Designing a minibinder for a PqqD family protein

The target is a bacterial PqqD family protein: MVEATDPEKVQLCSRLRHRTVGDEGVLVHLQNGRVLVVNEVANYCVQALDRQPMTVAELADLVAREFAVEAAQARVDVTAFLEQMRAEQAIESVADANDVRS

The starting binder is: EEEEEEEEEEEEEEELRRFLRLLIAYIRRVFEEYPDLSDDQRERILNLLDKYQFIFRAALRGGGGEDFGLPRSAETMFDWAKRDIRRIVEERRQ

Co-folded model of the target and the binder:
Amino acid sequence: MVEATDPEKVQLCSRLRHRTVGDEGVLVHLQNGRVLVVNEVANYCVQALDRQPMTVAELADLVAREFAVEAAQARVDVTAFLEQMRAEQAIESVADANDVRS
Amino acid sequence: EEEEEEEEEEEEEEELRRFLRLLIAYIRRVFEEYPDLSDDQRERILNLLDKYQFIFRAALRGGGGEDFGLPRSAETMFDWAKRDIRRIVEERRQ
């Protein structure tokens, strides 16, 4: 049984706040006060997601261009970033957000 | 001369980064110590990161050493930041 999925777009959770601190990022979940410090690449991804929902591929493309890294490496880094953000409840899929809101 | 200014800016940015990391660590402890802070209190405490980045850069770029109202050291700035944070925490403890 193969689960069919659209290219999943993710977005920042609505109560997540972020600040650029030097070249790094600080994320705070307003609901629970959890504080995350993220590196420059991750902060770039956070800023991109703050502008619009994006897929893994879109984020990886942006990262590869901005930091002049190979596409495969950018995909690995973005995937790890997104896994961390999901574990911290800092991002959500656009489909999940619509379900909760409706 | 431009190379000297770039080198000084890199040193100042590294000092700023160290200061802000200490401030972030303090904020994390405050959020852990006061888990019932409101969203508004937490956001206002976060805004202090922007405030103190500005103050830090202004104090280091002051040039004359006679700037009014600016802290003269990172230690003093950190004391100011802690005071601001405690004020926010205490506003809603009743």

The structures and the effects of each edit are inferred by computation, not measured.

1. What does L20R do to the starting binder? Predicted affinity rises, and this design becomes the template, the best so far and the base for further edits. In binder helix 1, Arg20 rests against target Val21 as leucine did, probably through its nonpolar stem. Binder Asp50 and Gln53 add packing against target Arg19 and Val21, while binder Arg21 loses a salt bridge to target Glu24 and binder Leu49 leaves target Val26. No single contact clearly explains the gain.

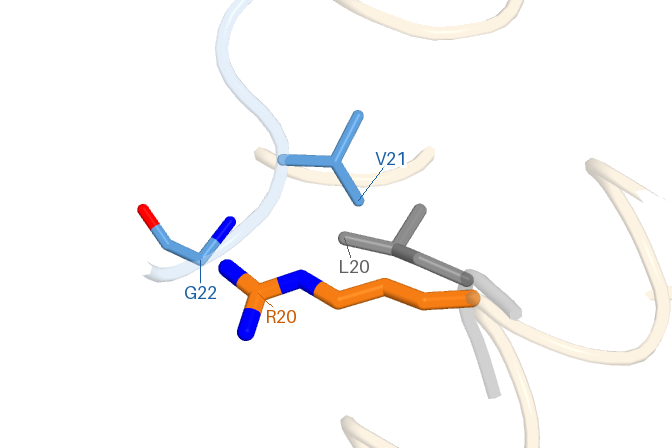
L20R near target Val21 and Gly22, with the old side chain gray, the new one orange and target residues blue. Throughout, dashed lines are the polar contacts of just the one model drawn; the text goes by what most predictions agree on, which may be fewer bonds.

2. How does Q53F, in binder helix 2, compare with the template? Predicted affinity falls. Gln53 hydrogen-bonds to the backbone of target Thr20 and touches Val21, whereas phenylalanine lies against Val21 and Gly22 without that bond. Binder Arg20 gains contacts, but binder Ile24 and Leu46 lose touch with target Val21 and Arg17, respectively, suggesting that the ring disturbs the wider fit.

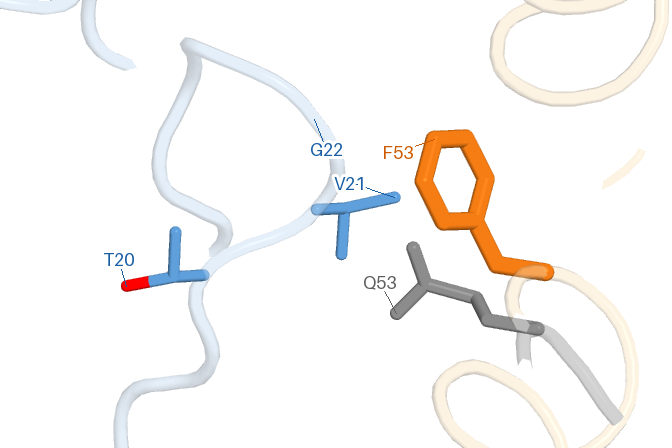
Q53F beside target Thr20, Val21 and Gly22.

3. What follows from R42P/L46Q in helix 2? The pair is predicted to be severely damaging, and the binder cannot be placed reliably. In the template, Arg42 hydrogen-bonds to the backbone of target Leu30 and touches Gly33, while Leu46 lies against target Arg17, Arg19 and Val28. Proline can disrupt a helix and glutamine makes a nonpolar contact polar, so either could be responsible.

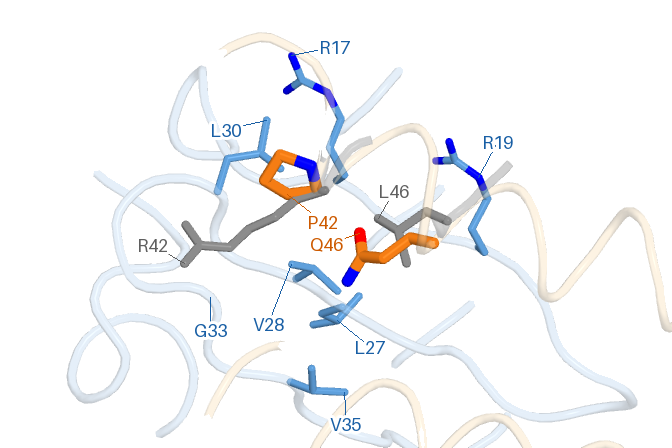
R42P/L46Q laid onto the template's pose, near target Arg17, Arg19, Val28, Leu30 and Gly33.

4. What is the effect of R28L in helix 1? It lowers predicted affinity. Binder Arg28 both leans on target Val35 and hydrogen-bonds to its backbone. Leucine keeps the packing but has no side-chain donor, which probably accounts for the loss.

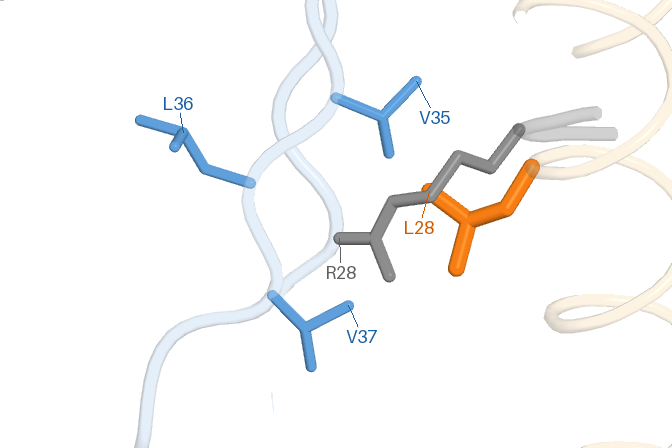
R28L beside target Val35, Leu36 and Val37.

5. And R28F, which puts an aromatic ring there? This edit is also predicted to be damaging. Phenylalanine touches target Val35 without bonding to its backbone, and added contacts from binder Arg42 to target Leu30 and Gln31 do not compensate. Nonpolar contact alone seems insufficient here.

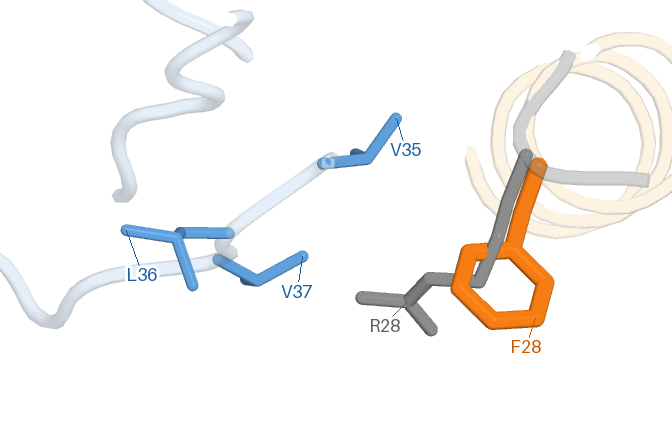
R28F beside target Val35, Leu36 and Val37.

6. How does R20L/Q53D fare? Predicted affinity is essentially unchanged, and the template stays. The restored Leu20 touches target Val21, while the shorter Asp53 gives up glutamine's contacts with target Thr20 and Val21. Binder Leu49 also leaves Val21, but binder Arg17 reaches target Gly22, and binder Arg42 adds contacts with target Leu30 and Gln31. The Thr20 hydrogen bond thus appears dispensable, at least alongside Leu20.

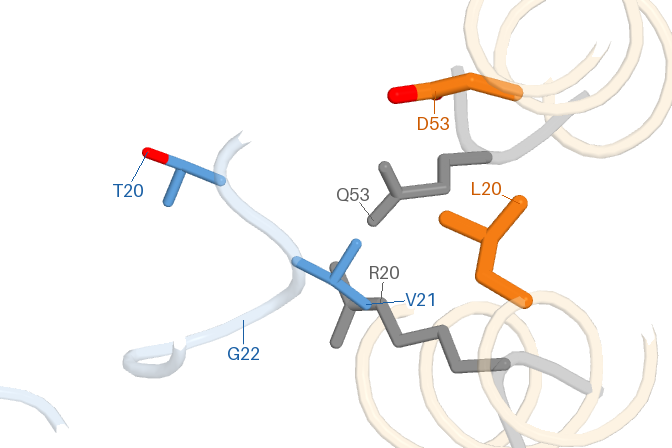
R20L/Q53D near target Thr20, Val21 and Gly22.

7. What happens with Q53M? Predicted affinity falls steeply. Methionine keeps glutamine's contact with target Val21 but loses the hydrogen bond to Thr20. Since the Asp53 design also lacks that bond, the contacts do not fully explain so large a drop.

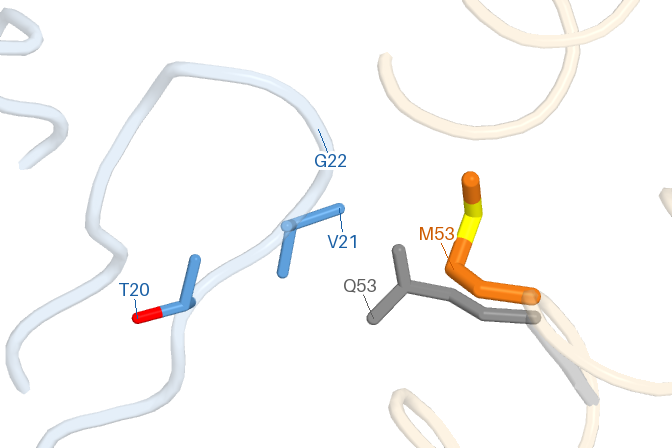
Q53M beside target Thr20, Val21 and Gly22.

8. What does F31V/L49I do? It is predicted to be highly damaging, leaving the binding position uncertain. In the template, Phe31 of helix 1 covers target Val28, Gly33 and Val35, and Leu49 of helix 2 meets target Val21. Valine may be too small to cover that patch, and both replacements branch near the backbone, which suits helices less well. Their effects cannot be separated.

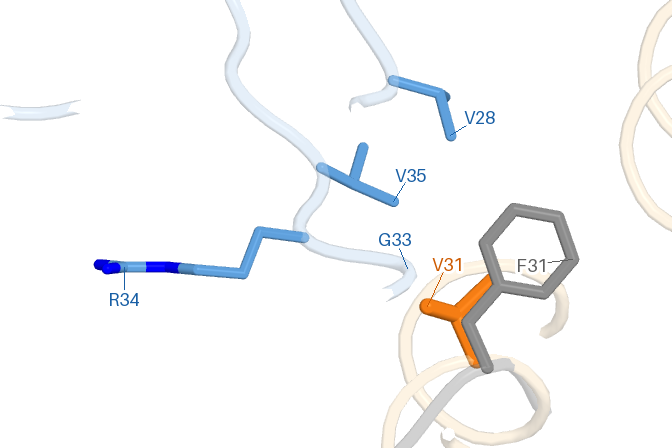
F31V laid onto the template's pose, near target Val28, Gly33 and Val35.

9. How does the design with Q53R compare? A large fall in affinity is predicted. Arginine only grazes target Thr20 and Val21, without glutamine's hydrogen bond, and binder Asp50 loses its packing against target Arg19. Together with phenylalanine and methionine, this suggests that position 53 poorly accommodates side chains larger than glutamine.

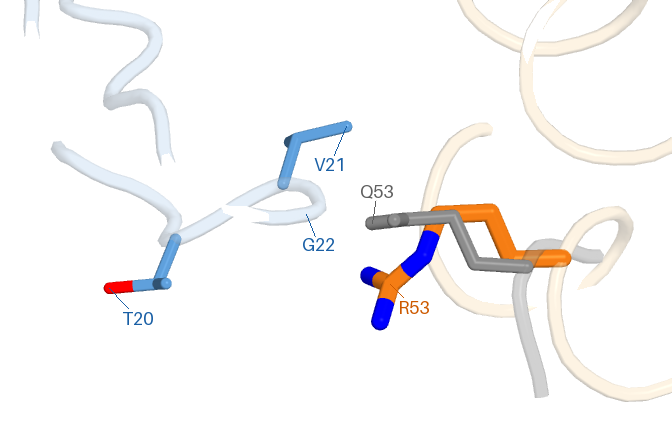
Q53R beside target Thr20, Val21 and Gly22.

10. What comes of I24L/L46K? Predicted affinity falls sharply, and the binder sits differently on the target. Ile24 of helix 1 normally nestles against target Val21 and Val26, and Leu46 against target Arg17, Arg19 and Val28, but neither replacement keeps a consistent contact. Lysine may be repelled by those arginines, although the change of shape at position 24 could also contribute.

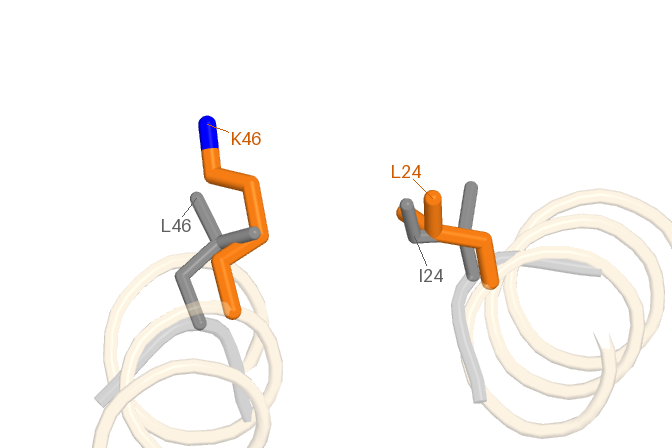
I24L/L46K with the old binder laid onto the new pose, and no target residue close enough to draw.

11. What about R28W? This edit is predicted to be very damaging, and no dependable binding arrangement emerges. Tryptophan's bulky, rigid rings probably cannot reproduce the way arginine both lies along target Val35 and reaches its backbone.

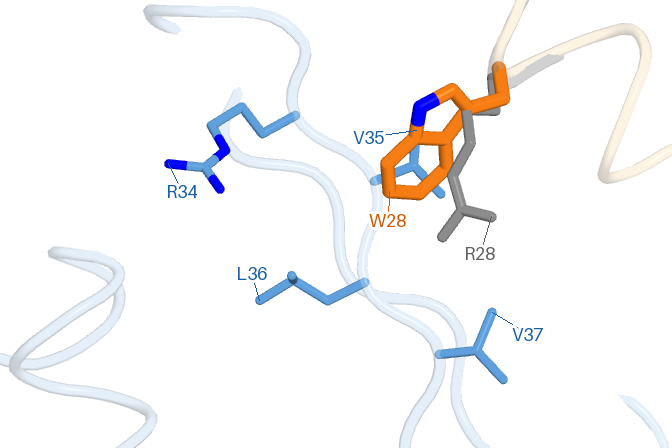
R28W laid onto the template's pose, near target Arg34, Val35, Leu36 and Val37.

12. What is the result of R42K/N47D in helix 2? The pair is predicted to be advantageous, and this design becomes the template. Lys42 keeps the hydrogen bond to the backbone of target Leu30 and rests against that residue instead of Gly33. Asp47 turns asparagine's hydrogen bond with target Arg19 into a salt bridge, joining binder Asp50. Better charge pairing is a plausible cause, though neither edit is tested alone.

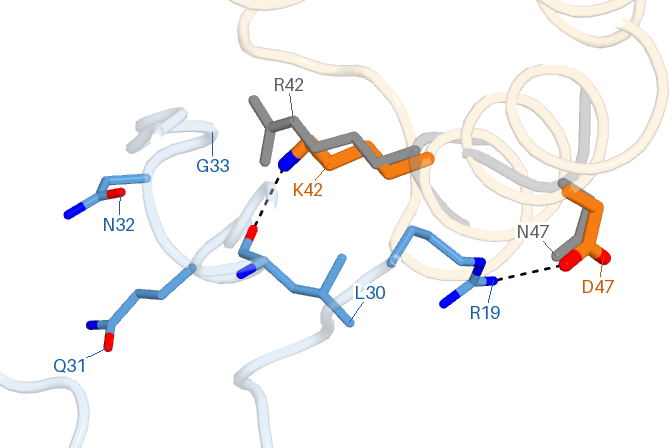
R42K/N47D near target Arg19, Leu30 and Gly33.

13. What does F68G, in a binder loop, do to this template? Predicted affinity holds about level, and the edit is not kept. Neither phenylalanine nor glycine makes lasting contact with the target, which probably explains why removing the ring matters so little.

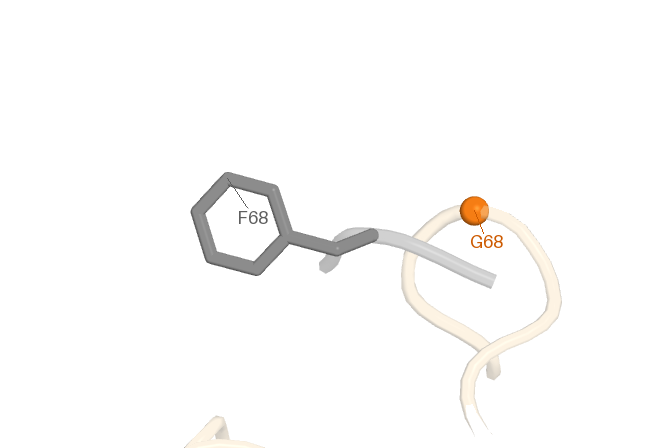
F68G with the old binder laid onto the new pose, and no target residue close enough to draw.

14. How does R20K/L46F turn out? Predicted affinity falls markedly. Lys20 touches target Val21 as arginine does. Phe46 keeps leucine's contacts with target Arg19 and Val28 and spreads to Arg17, His18, Val26 and Leu27. More contact need not mean a better fit: the ring may crowd the interface, though the lysine could share the blame.

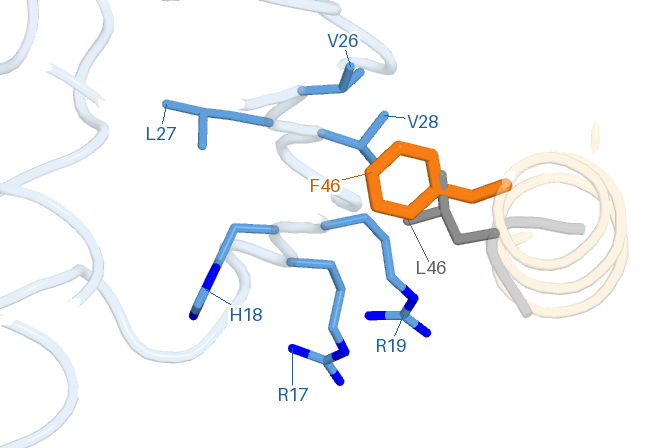
L46F among target Arg17, His18, Arg19, Val26, Leu27 and Val28.

15. What follows from the charge reversal E32R in helix 1? It is predicted to be tolerated, with no clear gain, so the template stays. Neither side chain consistently engages the target, and the charge here seems to matter little.

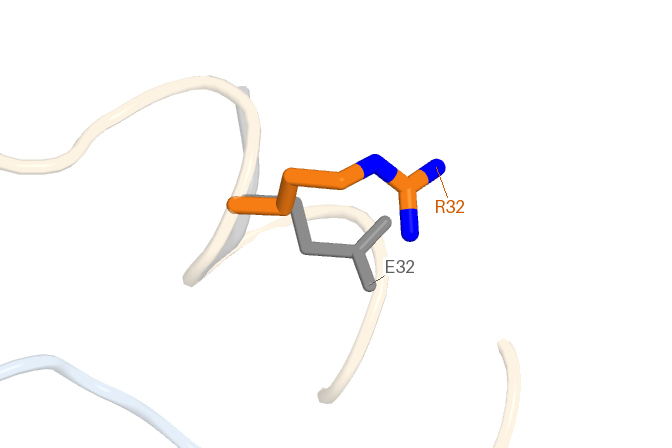
E32R, with no target residue close enough to draw.

16. What is the effect of E43V in helix 2? Predicted affinity hardly moves, and the edit is not carried forward. Glu43 touches target Arg17 and Leu30 and forms a salt bridge with Arg17, while valine keeps only the Leu30 contact. That salt bridge appears to be optional.

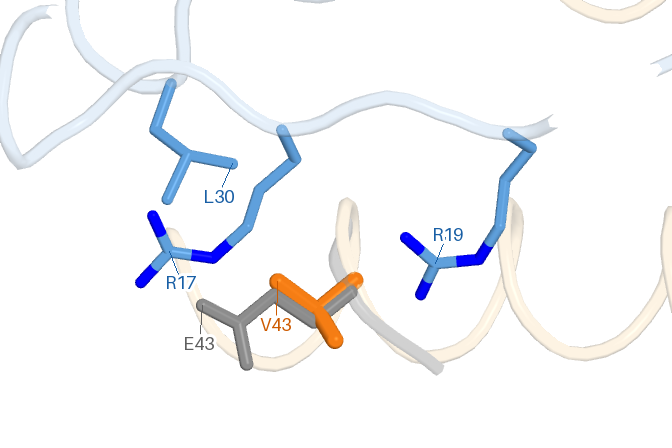
E43V near target Arg17, Arg19 and Leu30.

17. What happens with R20Y/F31K in helix 1? Heavy damage to binding is predicted, and the binder's placement becomes unreliable. In the template, Arg20 touches target Val21, and Phe31 covers target Val28, Gly33 and Val35. A charged lysine probably suits that nonpolar patch poorly, but tyrosine's part cannot be excluded.

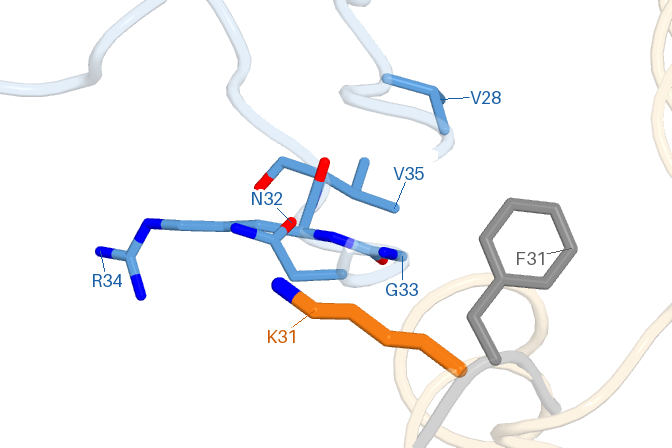
F31K laid onto the template's pose, near target Val28, Gly33 and Val35.

The best design overall is design 12, which carries L20R/R42K/N47D and has a confidently modelled interface and much higher predicted affinity than the start.

Its sequence is: EEEEEEEEEEEEEEELRRFRRLLIAYIRRVFEEYPDLSDDQKERILDLLDKYQFIFRAALRGGGGEDFGLPRSAETMFDWAKRDIRRIVEERRQ

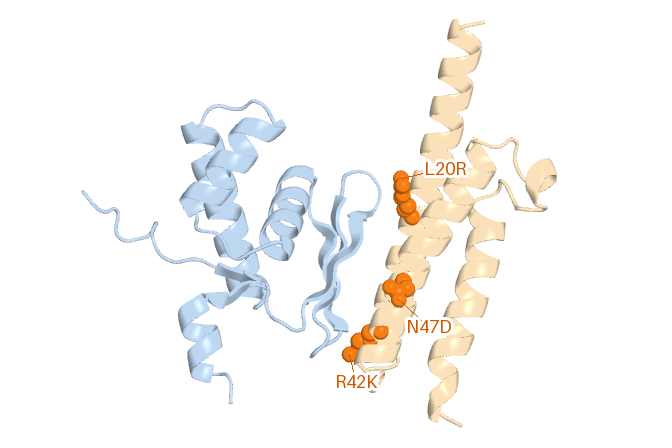
The final complex, with the target pale blue, the binder pale orange and side chains that differ from the start shown as orange spheres.

The predictions favor two binder helices that cover the target's strand valines with well-fitted nonpolar side chains: Ile24 and Leu49 at Val21, Ile24 also at Val26, Leu46 at Val28, and Phe31 across Val28, Gly33 and Val35. The evidence for these comes from paired edits, so their individual importance is uncertain. Around them, the predictions favor binder Arg20 against target Val21 and hydrogen-bond donors aimed at the target backbone: Arg28 to Val35, Lys42 to Leu30 and Gln53 to Thr20, although a short aspartate at 53 is tolerated with Leu20. Acidic binder residues complement the target's arginines, with Asp47 and Asp50 at Arg19, Asp39 at Arg15 and the replaceable Glu43 at Arg17.

The predictions argue against hydrophobic replacements for binder Arg28 and against side chains larger than glutamine at 53. More tentatively, they disfavor small or charged residues at 31, polar or aromatic ones at 46, and proline at 42.